Side-chain changes in a minibinder against an IrrE N-terminal-like domain

The target was an IrrE N-terminal-like domain-containing protein from Eubacteriales, and the sequence used may represent a single domain of it. The site was a largely helical surface, addressed by a 65-residue minibinder with two helices.

Target sequence: MRDNPIQEKCVLAHEIGHILFPPRPGHARYHSRGFHDLEFNERSTTKATVAQDERLAQDWAITVLMSNVEFNRIMEQEEKMSIPKIAEYFEVEQSFVKDRIAYYRRKEEAAGRKVLRWRDLIKKV

Starting binder sequence: SKEARKELRRLFDSALDVVRKYKEKWVEEGGSEEAREELIEKVAKVAEKAIEEAQRIIRKEKEEQ

Co-folded model of the target and the binder:
């Protein structure tokens, strides 16, 4: 059992995400063992599918923990914050902040807005 | 504290149980994509409430330090 309440909050959000966006039943685990050429294609497809499911679950978790309204404000304000400071503000693990920034960048790129660099969004330590 | 961790565990177990029940009901009703968006919205509200309460527990721990 974990002793850190911030970690436990993050784990809860991630677990709920997995309930909503589970890996496809039985598919990923059985297909990784197979036929050499099929295994390579299935591994590549299966690995991409497992990674997509994990990203969907985590994307849900980070947006619940760090709302679009507040997070976009921080990304767009003139005075940039460091990752540790953002993590302190939202009371989440720094790894979750990194995932949230990556999510923000993906959404901006998908909307056709300019591709933002890491240095444009956060204060370096 | 030992009491705060126990409270968090109970809160999280309850939230997960509610979320699982919503998911089960959605599956029983055919699992339509339209109803999936409604499911996600309901689950988000449960999660937000649980997270808000967890934050209160965390802040209480900080005040006692």
């Amino acid at each position: 059992m974990r002793d850190n309440p911030i970690q436990e909050k993050c784990v809860l959000a991630h677990e709920i995400g997995h309930i909503l966006f589970p890996p496809r039943p039985g598919h990923a685990r059985y297909h990784s063992r197979g036929f050499h050429d099929l295994e390579f294609n299935e591994r590549s497809t299966t690995k991409a599918t497992v990674a997509q499911d994990e990203r969907l679950a985590q994307d849900w978790a980070i947006t619940v923990l760090m709302s679009n309204v507040e997070f976009n404000r921080i990304m767009e304000q003139e005075e940039k914050m460091s990752i540790p400071k953002i993590a302190e503000y939202f009371e989440v693990e720094q790894s979750f902040v990194k995932d949230r920034i990556a999510y923000y960048r993906r959404k901006e790129e998908a909307a056709g807005r300019k591709v933002l660099r890491w240095r444009d969004l956060i204060k370096k330590v | 504290s030992k009491e705060a961790r126990k409270e968090l565990r109970r809160l999280f177990d309850s939230a997960l149980d509610v979320v699982r029940k919503y998911k089960e009901k959605w599956v029983e009703e055919g699992g339509s994509e339209e109803a999936r968006e409604e499911l996600i919205e309901k689950v988000a509200k449960v999660a937000e409430k649980a997270i808000e309460e967890a934050q209160r527990i965390i802040r209480k721990e900080k005040e006692e330090q």

On the target, the site included the helical residues P5, E8, K9, L12, A13, E15, I16, I19, L20, W60, V64 and L65, and the loop residues M1, D3, F21, P22 and E91. All structures and effects reported here came from computation, not measurement. Mutations refer to the binder, and each step was compared with the parent sequence, meaning the best design up to that point.

The first step scored the A47F variant, and the predicted verdict was detrimental. A47, in the binder's second helix, had rested against target W60. The variant could not be placed reliably on the target, so its contacts were unknown. A phenyl ring may have needed more room than was available beside the tryptophan.

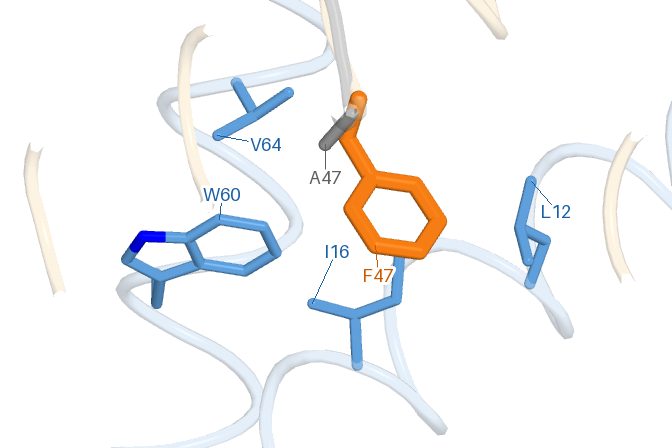
A47F overlaid on the parent's pose near target L12, I16, W60 and V64, with the old side chain gray, the new one orange and target residues blue. Throughout, dashed lines are the polar contacts of just the one model drawn; only those that persist from model to model count as bonds in the text.

The predicted effect of L39F on binding, judged against the parent sequence, was a reduction. L39, also in the second helix, had touched target L20, and no dependable pose emerged for the variant. Phenylalanine is also hydrophobic, which suggested a problem of size or shape.

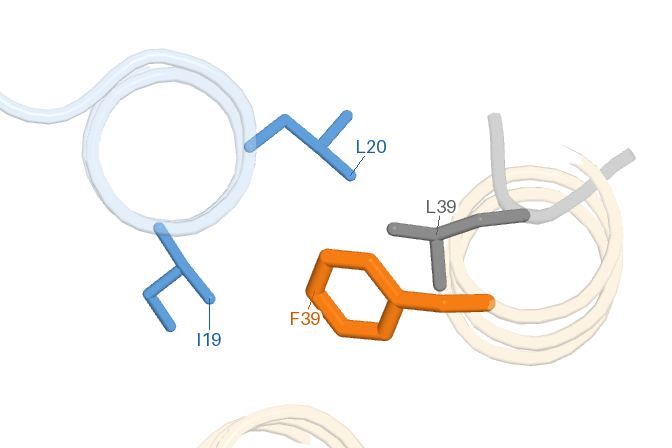
L39F with target I19 and L20.

Within the binder, the I40K mutation decreased predicted affinity. I40 had lain against target F21, whereas the position of the lysine variant was uncertain. A charged side chain may have been unwelcome at this nonpolar edge, or may have weakened the binder's own packing.

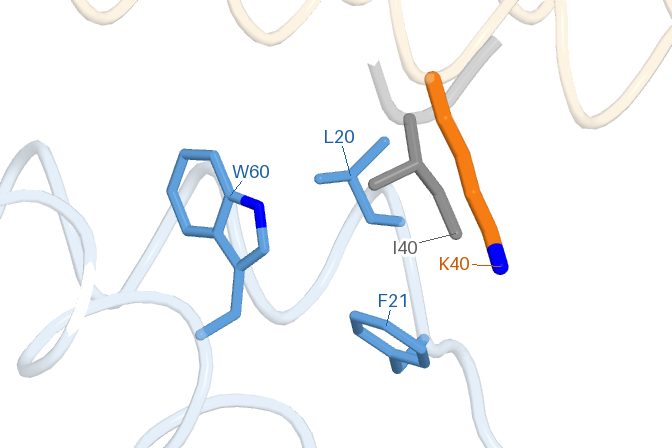
I40K with target L20, F21 and W60.

After F12Y and I51F together, the binder was predicted to hold the target more tightly than the parent sequence did. In the first helix, Y12 retained the contacts of F12 with target E8, K9 and L12. In the second, I51 had reached target K9 and L65, and F51 extended this to L12, A13 and V64. The ring plausibly filled a hydrophobic recess more completely, although the contribution of each mutation was not isolated. Both were carried forward.

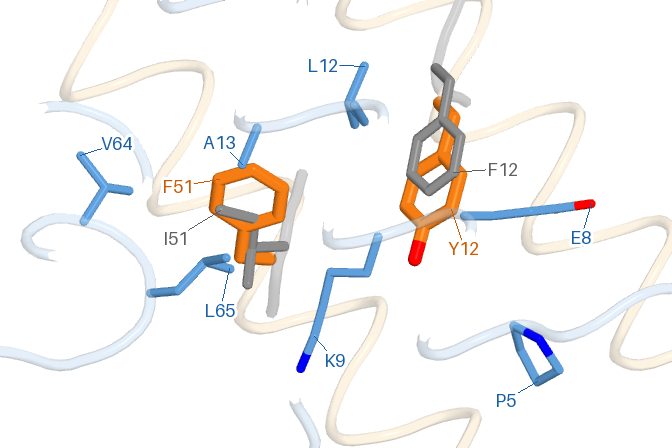
I51F and F12Y with target P5, E8, K9, L12, A13, V64 and L65.

Swapped into the parent sequence, K23Y impaired predicted binding. K23, late in the first helix, had leaned on target I19 and formed a hydrogen bond to its backbone. Tyrosine removed the amine available for that bond, but the variant's pose was too uncertain to establish a cause.

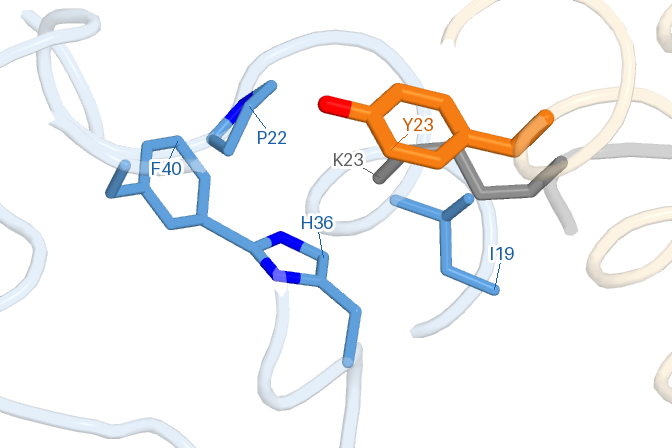
K23Y with target I19, P22, H36 and F40.

The next step scored R20V with V43L, and the predicted verdict was strongly detrimental. Binder R20 had only grazed target I19, while V43, in the second helix, had sat against target L20 and W60. No trustworthy complex was obtained. Leucine might have crowded that space, or valine might have weakened the first helix, and the two effects could not be separated.

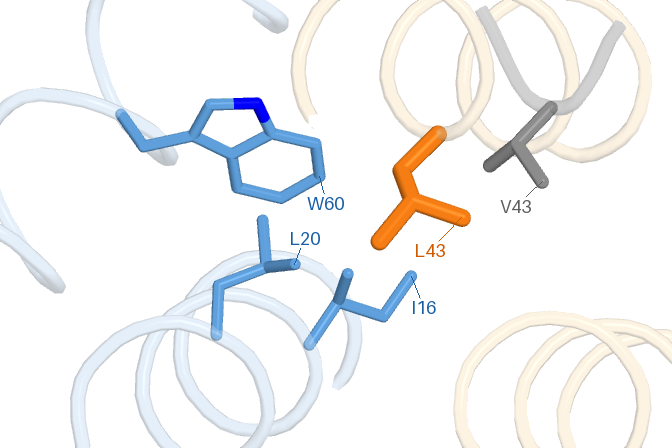
V43L with target I16, L20 and W60.

The effect of E48Q with F51H on modelled binding was a large reduction. Binder E48 had been in marginal contact with target V64, whereas F51 had occupied the recess lined by target K9, L12, A13, V64 and L65. The variant lacked a well-defined pose. A polar imidazole among mostly nonpolar groups was the likelier cause, though E48Q could have contributed.

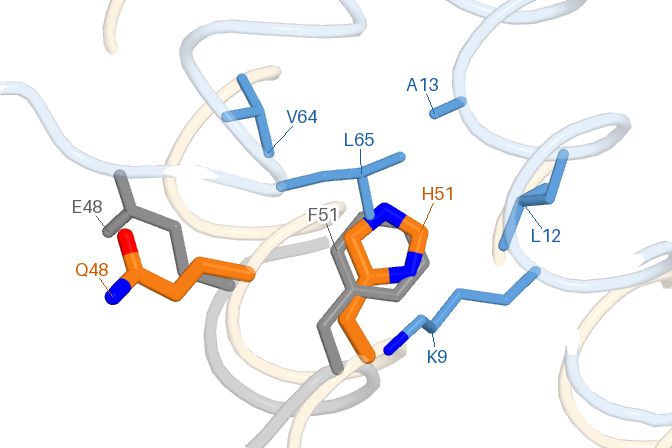
F51H and E48Q with target K9, L12, A13, V64 and L65.

Introduced together, L16F and R59Y greatly decreased the binder's expected affinity. L16, in the first helix, had met target L12, and R59, in the second, had formed a salt bridge with target E91. The variant's placement was unresolved. Added bulk at position 16, loss of the charge pair, or both could have been responsible.

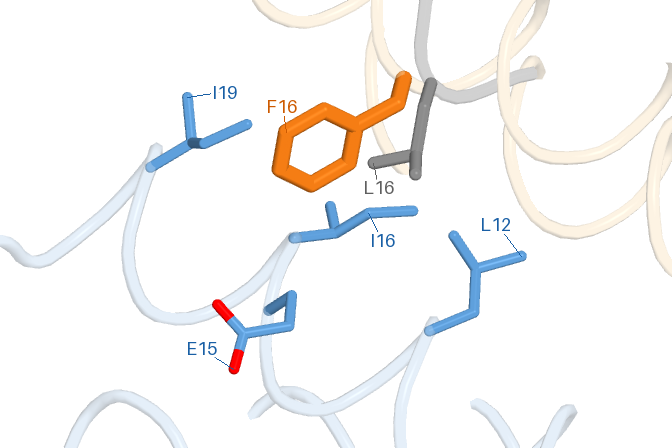
L16F with target L12, E15, I16 and I19.

After L8R, the modelled binder held the target more tightly than the parent sequence did. L8, early in the first helix, had made a nonpolar contact with target P5. Arginine formed salt bridges with target D3 and E8, suggesting that a long, positively charged side chain made better use of this acidic end of the site. L8R joined F12Y and I51F in the parent sequence.

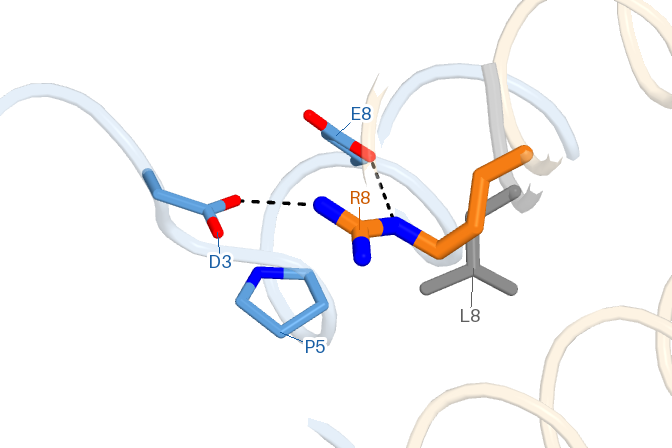
L8R with target D3, P5 and E8.

Placed in this new parent, V43D severely impaired predicted binding. Valine had nestled against target L20 and W60, and the aspartate variant found no convincing pose. Burying a carboxylate there would probably have cost its hydration without supplying a compensating positive charge.

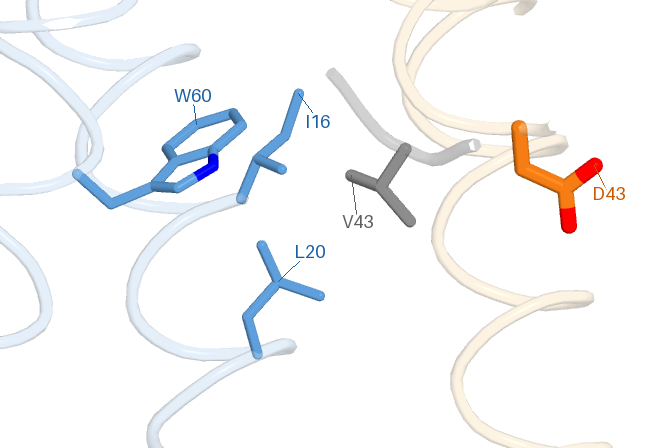
V43D overlaid on the parent's pose, with target I16, L20 and W60.

The F51L variant was scored next, and the computed verdict was detrimental. Leucine kept the contacts with target K9 and L65 but lost those with L12, A13 and V64, reproducing the pattern of the original isoleucine. This single mutation supported the inference that the recess needed the reach of a ring as well as hydrophobicity.

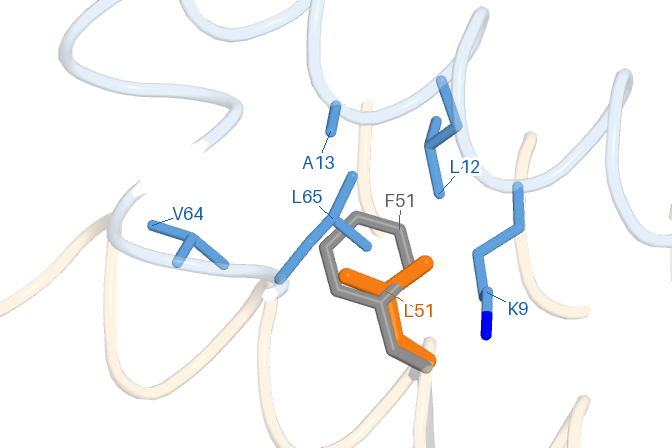
F51L with target K9, L12, A13, V64 and L65.

For R36W with L39K, the predicted effect on binding was a large reduction. In the second helix, R36 had donated a hydrogen bond to the backbone of target L20 and lain along F21, while L39 had also touched target L20. The variant could not be positioned with confidence. The pair removed the arginine's bonding group and put a charge beside a leucine, and either might have mattered.

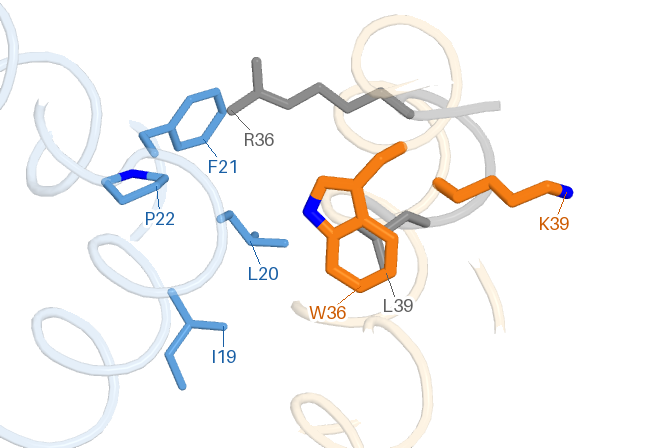
R36W and L39K overlaid on the parent's pose, with target I19, L20, F21 and P22.

Within the binder, Y12L lowered predicted affinity. Leucine contacted target E8 and L12, as tyrosine had in this parent, while binder I40 lost its contact with target F21 some distance away. The local contacts did not explain the result, although a broad ring may have covered the surface better.

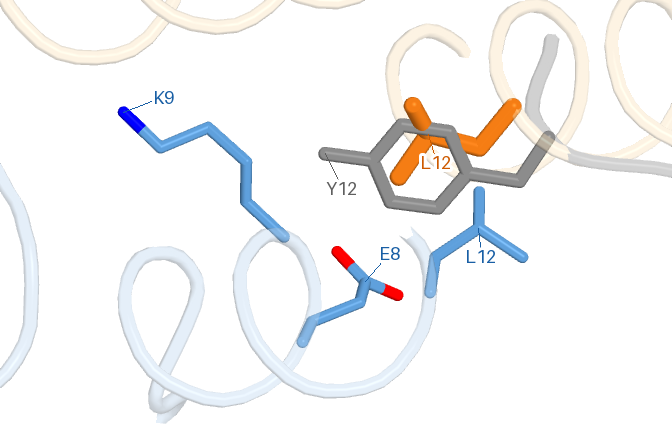
Y12L with target E8, K9 and L12.

After L16K and F51P, the binder was expected to hold the target far more loosely than the parent sequence did. No reliable arrangement of the complex was found. Lysine introduced a charge where binder L16 had met target L12. Proline removed the ring from the recess by target V64 and L65 and, lacking a backbone NH, could also have distorted the second helix. Neither mutation could be singled out.

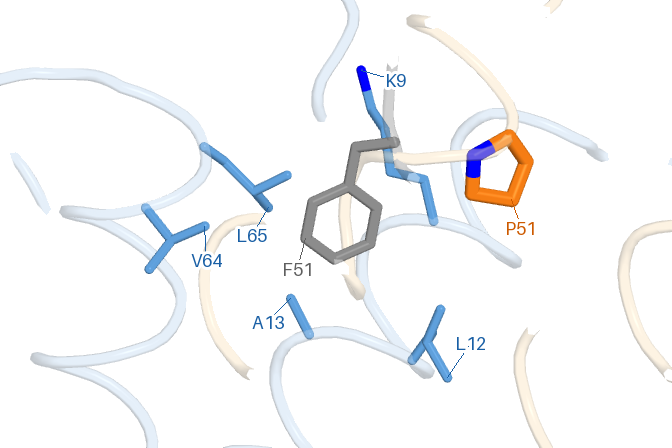
F51P overlaid on the parent's pose, with target K9, L12, A13, V64 and L65.

Swapped into the parent sequence, R8H impaired modelled binding. Histidine touched target E8 and formed a hydrogen bond to it, but the salt bridges with target D3 and E8 were gone. Being shorter and mostly uncharged at neutral pH, it appeared to be an incomplete substitute for arginine.

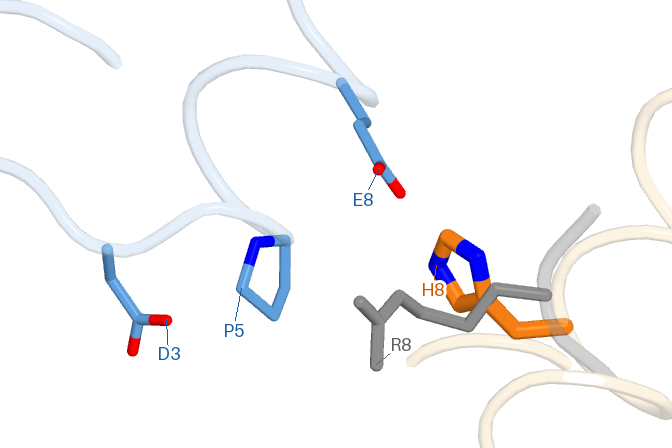
R8H with target D3, P5 and E8.

K23Y was then scored again, now alongside R8, and the predicted verdict was beneficial. Tyrosine gave up the lysine's hydrogen bond to the backbone of target I19 but lay across target I19, L20 and P22. Binder R20 settled against target I19, and binder I40 lost contact with target F21. Broader nonpolar coverage may have outweighed these losses in this background. The parent of the earlier K23Y step differed only in having L8, and the contacts did not explain the reversal, so the benefit appeared to depend on context. K23Y was carried forward.

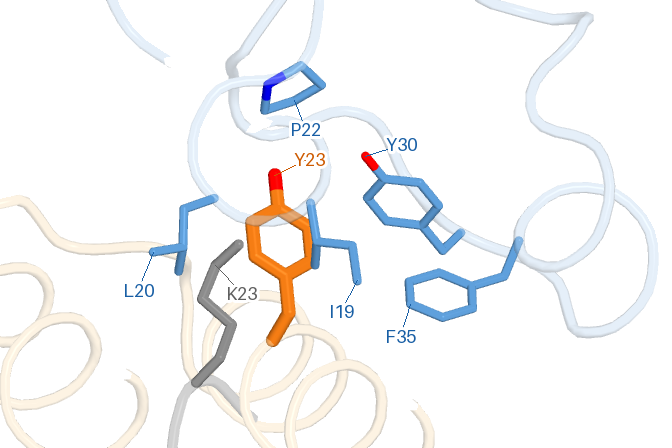
K23Y with target I19, L20, P22, Y30 and F35.

Judged against this parent, the predicted effect of G31K with V43L was a large reduction in binding. Position 31, in the binder's connecting loop, had no persistent target contact with either residue. L43 kept the contact with target L20 but lost W60, and binder Y23 lost target P22. Leucine may have fitted poorly and shifted the interface, but replacing a loop glycine could also have strained the turn between the helices.

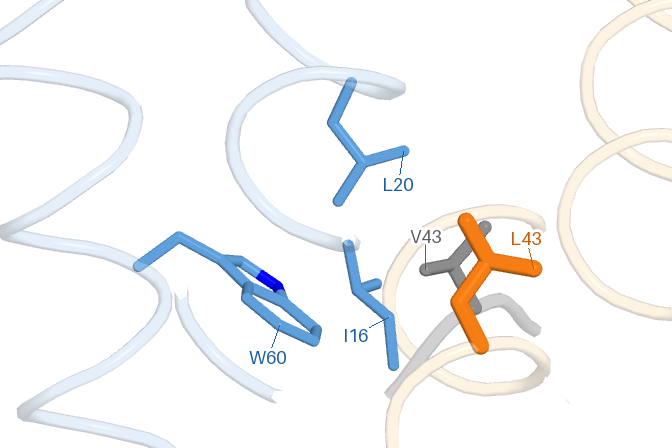
V43L with target I16, L20 and W60.

Within the binder, R8N with E24V sharply decreased predicted affinity. R8 had paired with target D3 and E8 and also touched P5 in this parent, whereas asparagine made no lasting contact. Position 24, in the first helix, stayed clear of the target before and after. Elsewhere, binder Q55 gained a hydrogen bond to target E91, and binder R36 lost its packing with target F21. Loss of the salt bridges was the most direct explanation, consistent with R8H, although an indirect effect of E24V was not excluded.

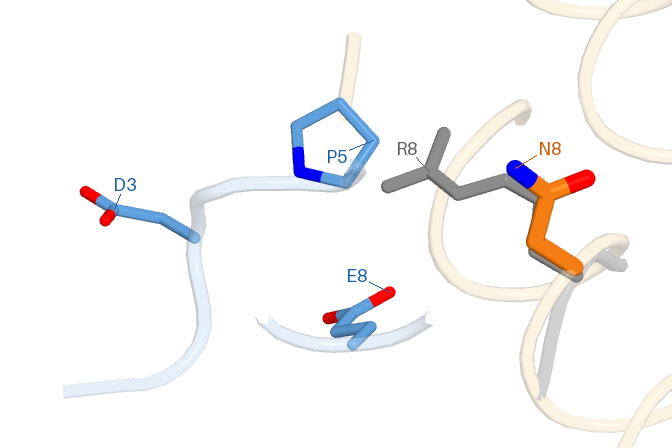
R8N with target D3, P5 and E8.

The best design overall carried L8R, F12Y, K23Y and I51F. Its predicted binding was far better than that of the starting design, and its interface was modelled with confidence.

Final binder sequence: SKEARKERRRLYDSALDVVRKYYEKWVEEGGSEEAREELIEKVAKVAEKAFEEAQRIIRKEKEEQ

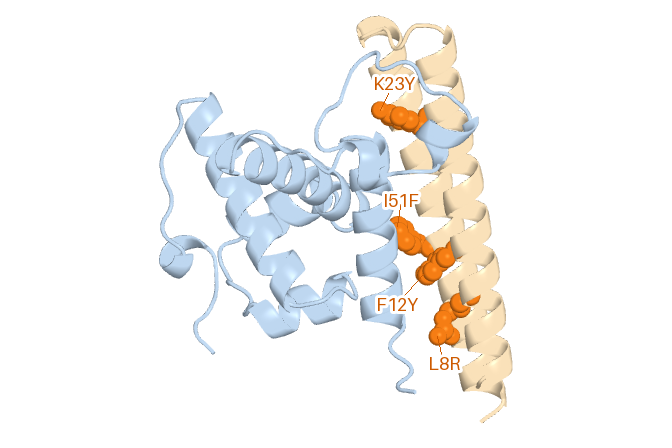
The final complex, with the target pale blue, the binder pale orange and side chains that differ from the start as orange spheres.

The predictions favored a hydrophobic interface with positive charge at its acidic end. At binder position 8, arginine paired with target D3 and E8 and outperformed both leucine and histidine. Position 51 favored phenylalanine, reaching target K9, L12, A13, V64 and L65, and position 12 favored tyrosine over leucine against target E8 and L12. Tyrosine at position 23 covered target I19, L20 and P22, but was favored only once R8 was present.

Between these positions, the favored design kept modest nonpolar side chains: L16 against target L12, V19 against target I16 and I19, L39 against target L20, and V43 against target L20 and W60. It also kept the small A47, and R36 with its hydrogen bond to the target backbone. The predictions argued against phenylalanine at positions 39 and 47, lysine at 40, aspartate at 43 and leucine at 51. Less directly, because they came from paired mutations, they also discouraged leucine at 43, histidine or proline at 51, and lysine at 16 or 39.